Reshaping a nanobody against a DUF4288 protein

A phenylalanine on a helix sits among the contact residues of our target, a DUF4288 domain-containing protein from Desulfobulbales. The site also takes in another helix, a strand and loop residues. The binder is a nanobody of 123 residues, with binding loops called CDR1, CDR2 and CDR3.

Target sequence: MNSYYFRLEVEPQVENPVIAHVSRAVAHAWVLSADIDEARNVAFRFLKSDHWEVTEEKDAYLLTPERIDELKTEELSHYQAAQSEGIHVKFYYWHRSE

Starting nanobody: EVQLVESGGGLVKPGGSLRLSCAASGFTFSDYIMAWFRQAPGKEREFVSAITRNGFPLYARSVKGRFTISRDNAKNSLYLQMNSLRAEDTAVYYCAALLLTVSIRYREDYDYWGQGTLVTVSS

The predicted pose of the binder on its target:
Amino acid sequence: MNSYYFRLEVEPQVENPVIAHVSRAVAHAWVLSADIDEARNVAFRFLKSDHWEVTEEKDAYLLTPERIDELKTEELSHYQAAQSEGIHVKFYYWHRSE
Amino acid sequence: EVQLVESGGGLVKPGGSLRLSCAASGFTFSDYIMAWFRQAPGKEREFVSAITRNGFPLYARSVKGRFTISRDNAKNSLYLQMNSLRAEDTAVYYCAALLLTVSIRYREDYDYWGQGTLVTVSS
């Protein structure tokens, strides 16, 4: 099993309860998987099940031991959560203008 | 008023099974990510399982393969089927609801909590 990281731009689908307030978000996903394509599919399925559409993949890579050693405290905690649960996703939202 | 009411806890021998239920009211159930957390005596409340609005399940490694989370949006109900129970599964189990998905494993991000149901796994 390998650890993969994705940084994905997403937009709420019409069914998403935040649609009136959120225009877009960035989802950071840490995924345990056999390979990057499987890992991407898991991340996309999670996001779709939470009523998000992926509009752009900004970043995608294997977390090598060297990269793991370089993680700062917050990033390390997200990596460790995925080790425990198979996938961990963190969102950063952009709110709609009034 | 928002209410989450857990039931189905009890005493079971190791290797046994229990099914927990959480009845929800006072909010639009289908809009929320739902989760189970647990707290053993002397320990912090820890993540067990979550299920997204459209049914994608997540599990803590310690329960994956043994526990199954499910939801029935028509009945405003969340379930946890617990199989192959172990002594370390002994805890109070809490139902929780999250609207804004920031991070689903951290208890401090959840909006609503139930009062808990006790599960005891003992010989």

All structures and binding outcomes here are computed rather than measured. Numbering runs sequentially along each chain and follows no antibody scheme. Mutations are always in the nanobody, and each round is compared with the baseline, the best design so far.

Round 1 combines F56L in CDR2 with L100G and V102T in CDR3. F56 rests against target R45, F46 and S49, and L100 against target Y93. V102 touches target K90 and forms a backbone hydrogen bond with target F91. True or false: these mutations would favor binding? False; they are predicted to disfavor it strongly. The variant cannot be placed reliably on the target. Lost nonpolar contact is a plausible cause, but no single mutation can be blamed.

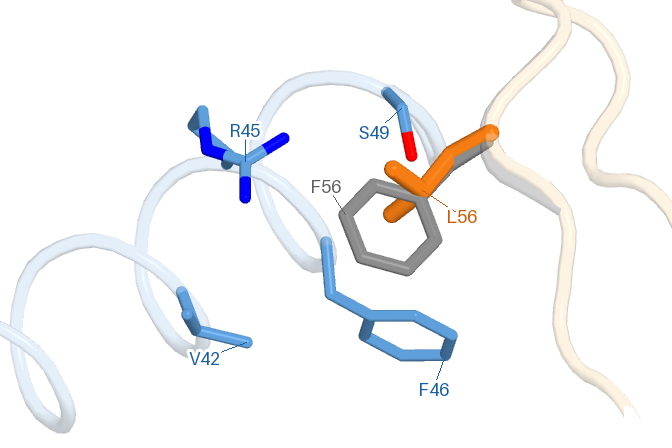
F56L laid onto the baseline pose, with the old side chain gray, the new one orange, and target V42, R45, F46 and S49 blue. Here and below, any dashes link polar atoms that lie close in one sampled model; some don't hold up in repeat predictions, and the text doesn't count them.

Round 2 tries V102Q alone, replacing the valine beside target K90 and F91. What is the expected outcome? Probably diminished binding, so the baseline stands. No dependable complex emerges to explain why. Valine favors an extended backbone, and in this design it may help hold CDR3 along the target strand.

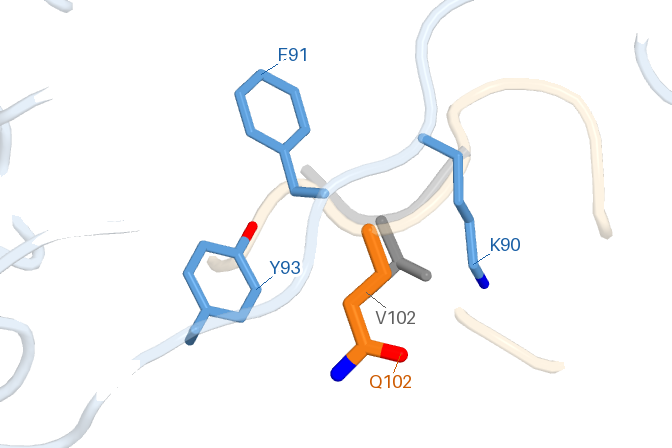
V102Q beside target K90, F91 and Y93.

Round 3 joins R53T to F56L and V102T. R53, in CDR2, touches target P17 and H51 and forms a salt bridge with target D50, while F56 meets the helix and V102 the strand. Would this set disrupt binding? Yes, severely, according to the prediction. The new contacts are uncertain. Threonine cannot supply arginine's charge or reach, though either of the other mutations may contribute.

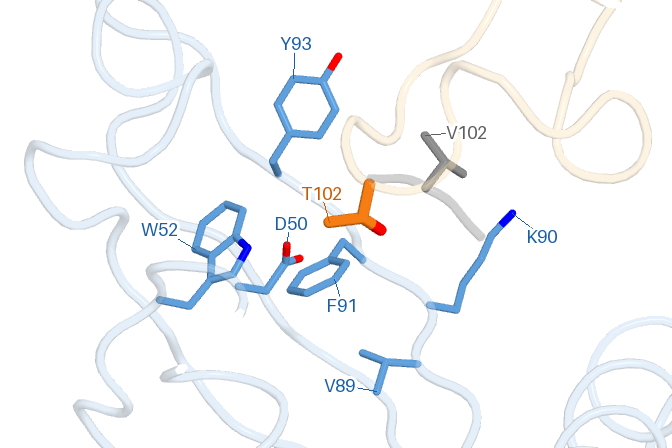
V102T with nearby target residues, including V89, K90, F91 and Y93.

Round 4 isolates F56L, removing the ring that lies against target R45, F46 and S49. What is your best estimate: does it strengthen, weaken or preserve binding? It weakens it, by the computed estimate, and leaves no trustworthy pose. Leucine is still hydrophobic, so the helix may prefer the broad, flat face of phenylalanine.

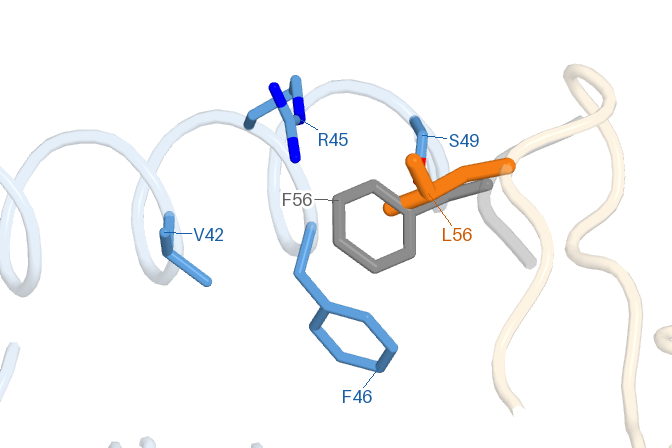
F56L beside target V42, R45, F46 and S49.

Round 5 makes N54S in CDR2 and L99V and T101P in CDR3. N54 contacts target S49 and H51, and L99 contacts target P17. T101 touches target F91, hydrogen bonds to target D50 and bonds through its backbone to target Y93. Would this variant be a stronger or a weaker candidate? Much stronger, the prediction says, and all three mutations enter the baseline.

S54 keeps the backbone pairing with target S49 and adds a hydrogen bond to that residue's backbone, while leaving target H51. V99 still meets target P17. P101 gives up the bond to target D50 but retains the other contacts. Elsewhere, binder I33 and T52 now touch target D50, T52 gains a bond to the backbone of target S49, and binder R61 loses its bond to target Q83. A small serine may let CDR2 settle closer, and proline may stiffen CDR3, but their contributions cannot be separated.

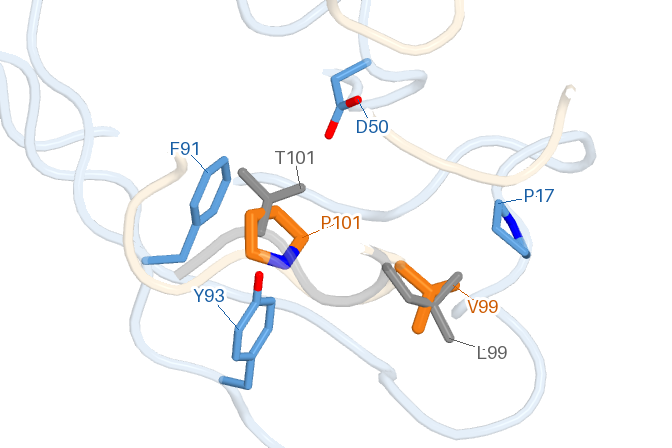
T101P and L99V with target P17, D50, F91 and Y93.

Round 6 applies V102Q to the new baseline, where the valine still lies beside target K90 and pairs with the backbone of target F91. Does it weaken the interaction? No, the modelled interaction is essentially unaffected, and the baseline keeps valine. Q102 preserves the backbone bond and trades packing against target K90 for a hydrogen bond to it. The same mutation hurt in round 2, which suggests that a better seated loop can tolerate more.

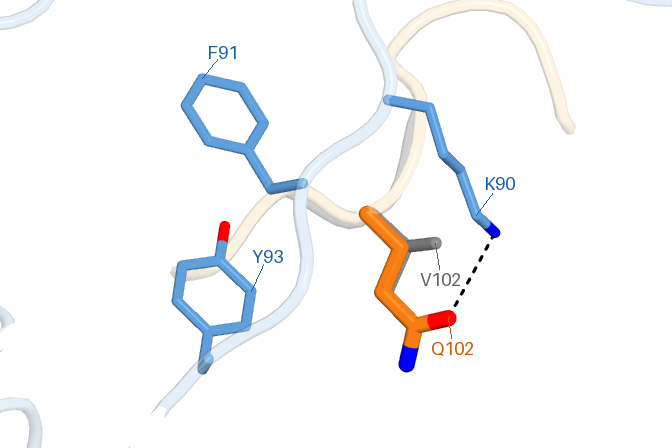
V102Q with target K90, F91 and Y93.

Round 7 brings together F56T, L100D and Y106F. F56 now contacts target R45 and F46, L100 lies against target V18 and Y93, and Y106 in CDR3 grazes target H78 and H88. True or false: this set would favor binding? False; predicted binding falls sharply, with no reliable arrangement of the complex. Losing the ring at 56 and placing a charge against nonpolar surface at 100 are both plausible costs. The effect of Y106F is unknown.

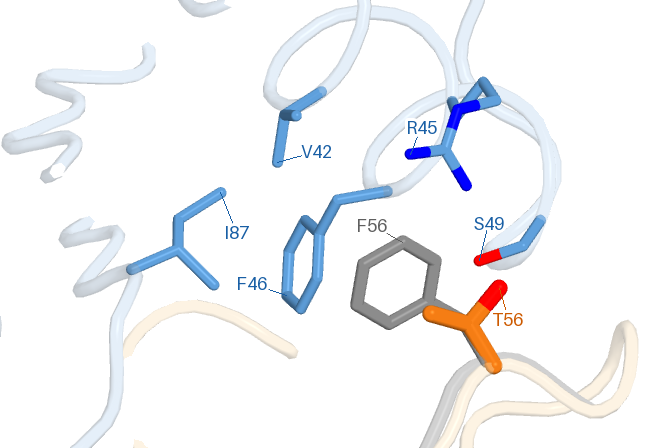
F56T laid onto the baseline pose, with target V42, R45, F46, S49 and I87.

Round 8 tests L100G alone, removing the side chain that meets target V18 and Y93. What outcome should we expect? Probably greatly diminished binding. The variant finds no convincing position on the target. Leucine seems to bridge the target's loop and strand, whereas glycine would leave a gap and make CDR3 more flexible.

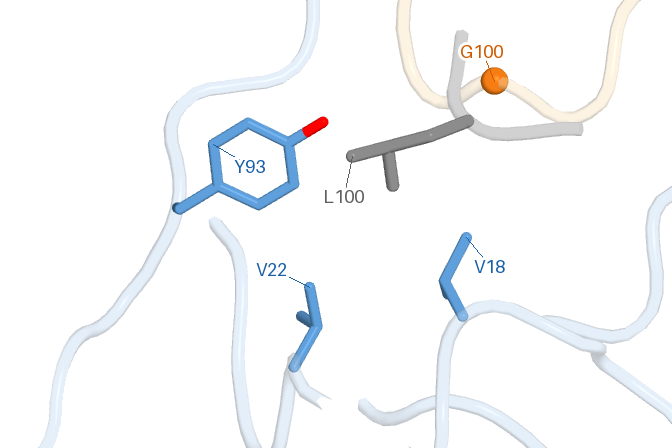
L100G beside target V18, V22 and Y93.

Round 9 makes F56S, at the contact with target R45 and F46. Would it disrupt binding? Yes, a large disruption is predicted. There is no dependable pose to inspect, but a small polar serine presumably cannot cover the target's aromatic ring and the nonpolar stem of its arginine.

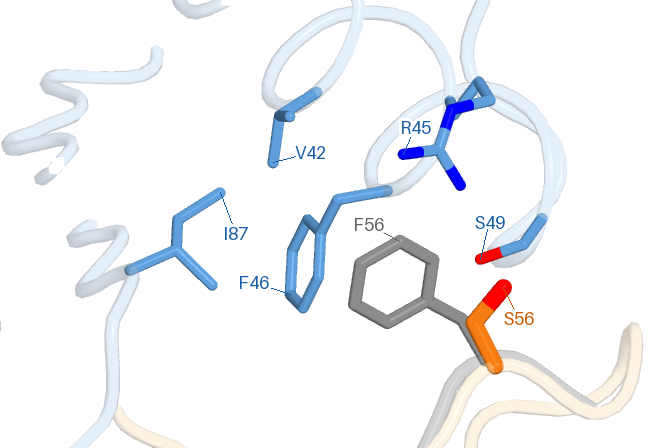
F56S laid onto the baseline pose, with target V42, R45, F46, S49 and I87.

Round 10 tries R53W. The arginine lies against target P17, D50 and H51 and pairs its charge with that aspartate. Does the mutation strengthen, weaken or preserve binding? It weakens it greatly, by the computed estimate, and the contacts are left unresolved. Tryptophan offers ample surface but cannot form a salt bridge, and its rigid bulk may fit poorly. Round 3, which also removed the charge, is consistent with this reading.

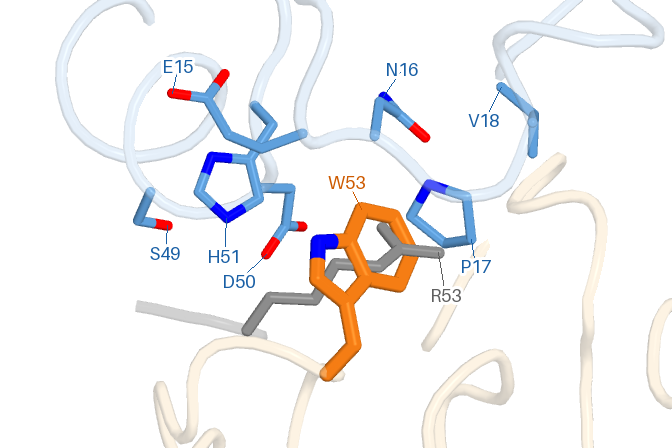
R53W among target residues including P17, D50 and H51.

Round 11 combines D31N in CDR1 with T52Q and S54F in CDR2. D31 touches target P17, T52 sits against target F46, S49 and D50, and both T52 and S54 hydrogen bond to target S49. Is this a stronger or a weaker candidate? Far weaker, it seems from the prediction, which yields no credible complex. Larger side chains at 52 and 54 may crowd the helix while removing the bonding hydroxyls, although D31N could also matter.

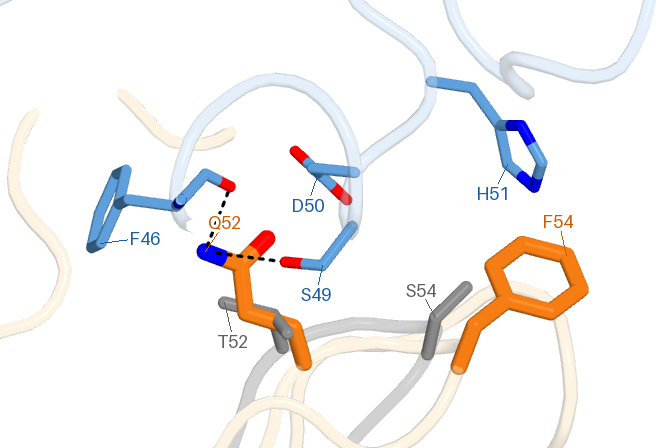
T52Q and S54F with target F46, S49, D50 and H51.

Round 12 makes F56M, exchanging the ring beside target R45 and F46 for a flexible hydrophobic chain. Does this weaken the interaction? Yes, the modelled interaction is much weaker, and its geometry is unclear. Leucine, serine and methionine have each fallen short as single mutations, so aromatic shape probably matters here beyond hydrophobicity alone.

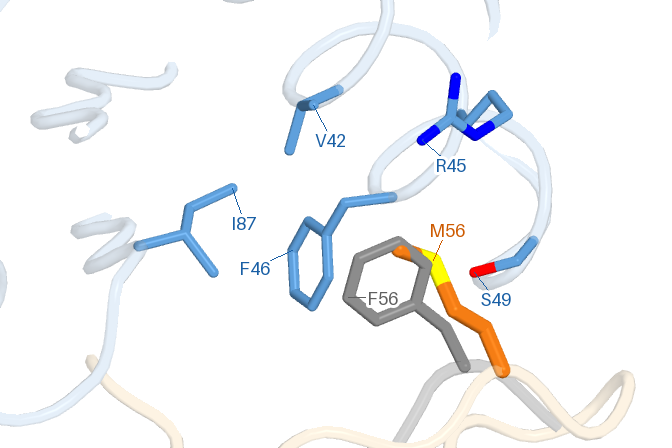
F56M beside target V42, R45, F46, S49 and I87.

Round 13 alters CDR2 with T52S, L58F and Y59F. T52 contacts target F46, S49 and D50, L58 leans on target F46, and Y59 just brushes target S84 and E85. True or false: these mutations would favor binding? False; they are predicted to disfavor it heavily, and no placement is reliable. Removing a methyl group at 52 and adding bulk at 58 may spoil the fit around target F46, but none of the three is tested alone.

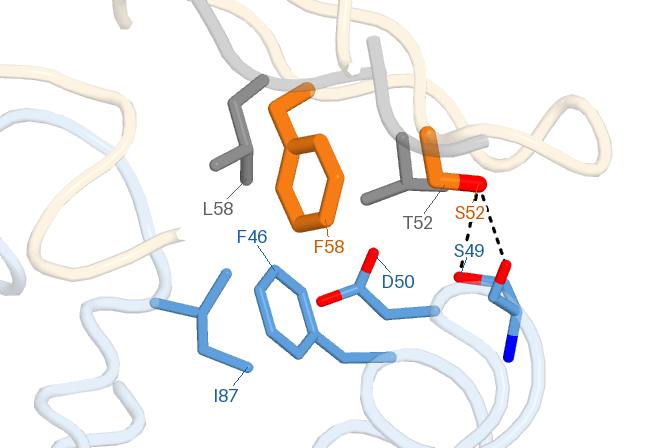
T52S and L58F with target F46, S49, D50 and I87.

Round 14 makes L98V, at a CDR3 position with no lasting target contact. What is the expected outcome? Probably improved binding, and L98V joins the baseline. V98 has no stable contact either. However, binder L100 now reaches target V22 and binder S103 hydrogen bonds to the backbone of target V89, while binder P101 loses its contact with target F91. The effect is presumably indirect, with the shorter, branched side chain adjusting how the loop sits.

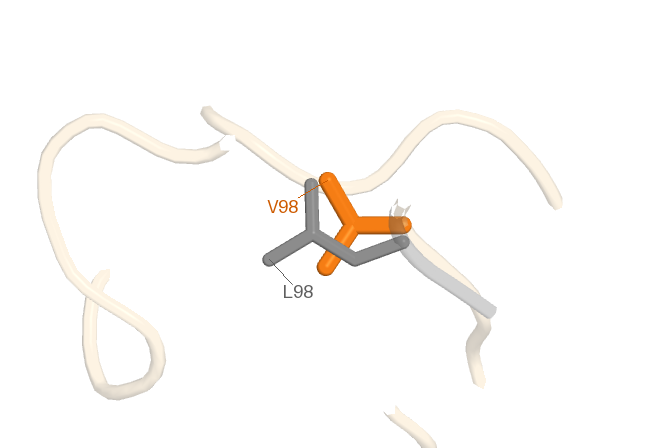
L98V, with no target residue near enough to be drawn.

Round 15 combines Y59R, V99K and L100V. Y59 lightly touches target E85, V99 meets target P17, and L100 nestles among target V18, V22 and Y93. Would these mutations disrupt binding? Yes, badly, in the prediction, which settles on no clear pose. Valine may be too short at 100, and lysine may suit the nonpolar proline poorly. The part played by Y59R cannot be separated out.

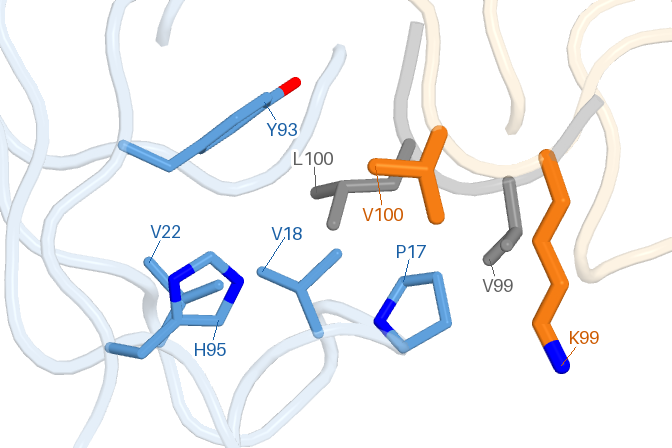
L100V and V99K with target P17, V18, V22, Y93 and H95.

Round 16 makes S54L, P101D and Y106K. S54 hydrogen bonds to target S49, the backbone of P101 bonds to target Y93, and Y106 rests against target H88. What is your estimate: is binding strengthened, weakened or preserved? Greatly weakened, by the computed estimate, so the baseline stays.

L54 keeps the backbone pairing and touches target H51, but lacks serine's extra hydrogen bond. D101 keeps its backbone bond and touches target F91, yet brings a negative charge close to target D50. K106 makes no persistent contact. Binder T52, L100 and S103 also lose their respective contacts with target D50, V22 and V89. Charge repulsion is a likely contributor, though the other mutations may share the cost.

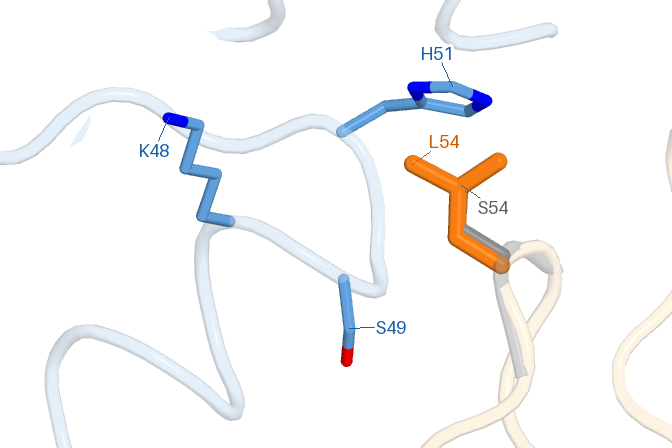
S54L beside target K48, S49 and H51.

The best design overall is the baseline from round 14. It carries N54S, L98V, L99V and T101P, has a confidently modelled interface, and is predicted to bind far better than the starting nanobody.

Final nanobody: EVQLVESGGGLVKPGGSLRLSCAASGFTFSDYIMAWFRQAPGKEREFVSAITRSGFPLYARSVKGRFTISRDNAKNSLYLQMNSLRAEDTAVYYCAAVVLPVSIRYREDYDYWGQGTLVTVSS

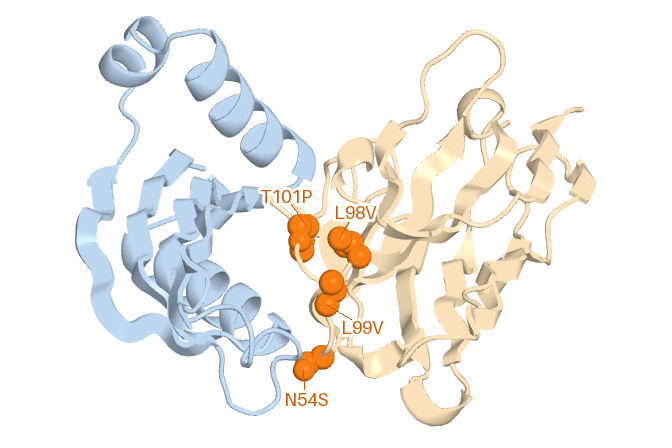
The whole final complex, with the target pale blue, the binder pale orange and the side chains that differ from the start as orange spheres.

The predictions favor a binder that holds the helix around target F46 with CDR2 and follows the target strand with CDR3. Single mutations give the clearest support to an aromatic F56 against target R45 and F46, a positive R53 beside target D50, and a hydrophobic L100 reaching target V18, V22 and Y93. Valine is preferred to leucine at binder position 98, apparently for loop shape. Binder position 102 pairs with the strand through its backbone, and accepts glutamine in only one of the two backgrounds tried.

Combined mutations more tentatively favor small hydroxyl side chains at binder T52 and S54 near target S49, along with compact V99 and P101. Binder I104 against target F46 and the salt bridge from binder R105 to target E85 are present in both the starting and final designs, but are untested. The predictions argue against replacing the ring at 56, the arginine at 53 or the leucine at 100 and, less certainly, against bulk at 52 and 54 or a negative charge near target D50.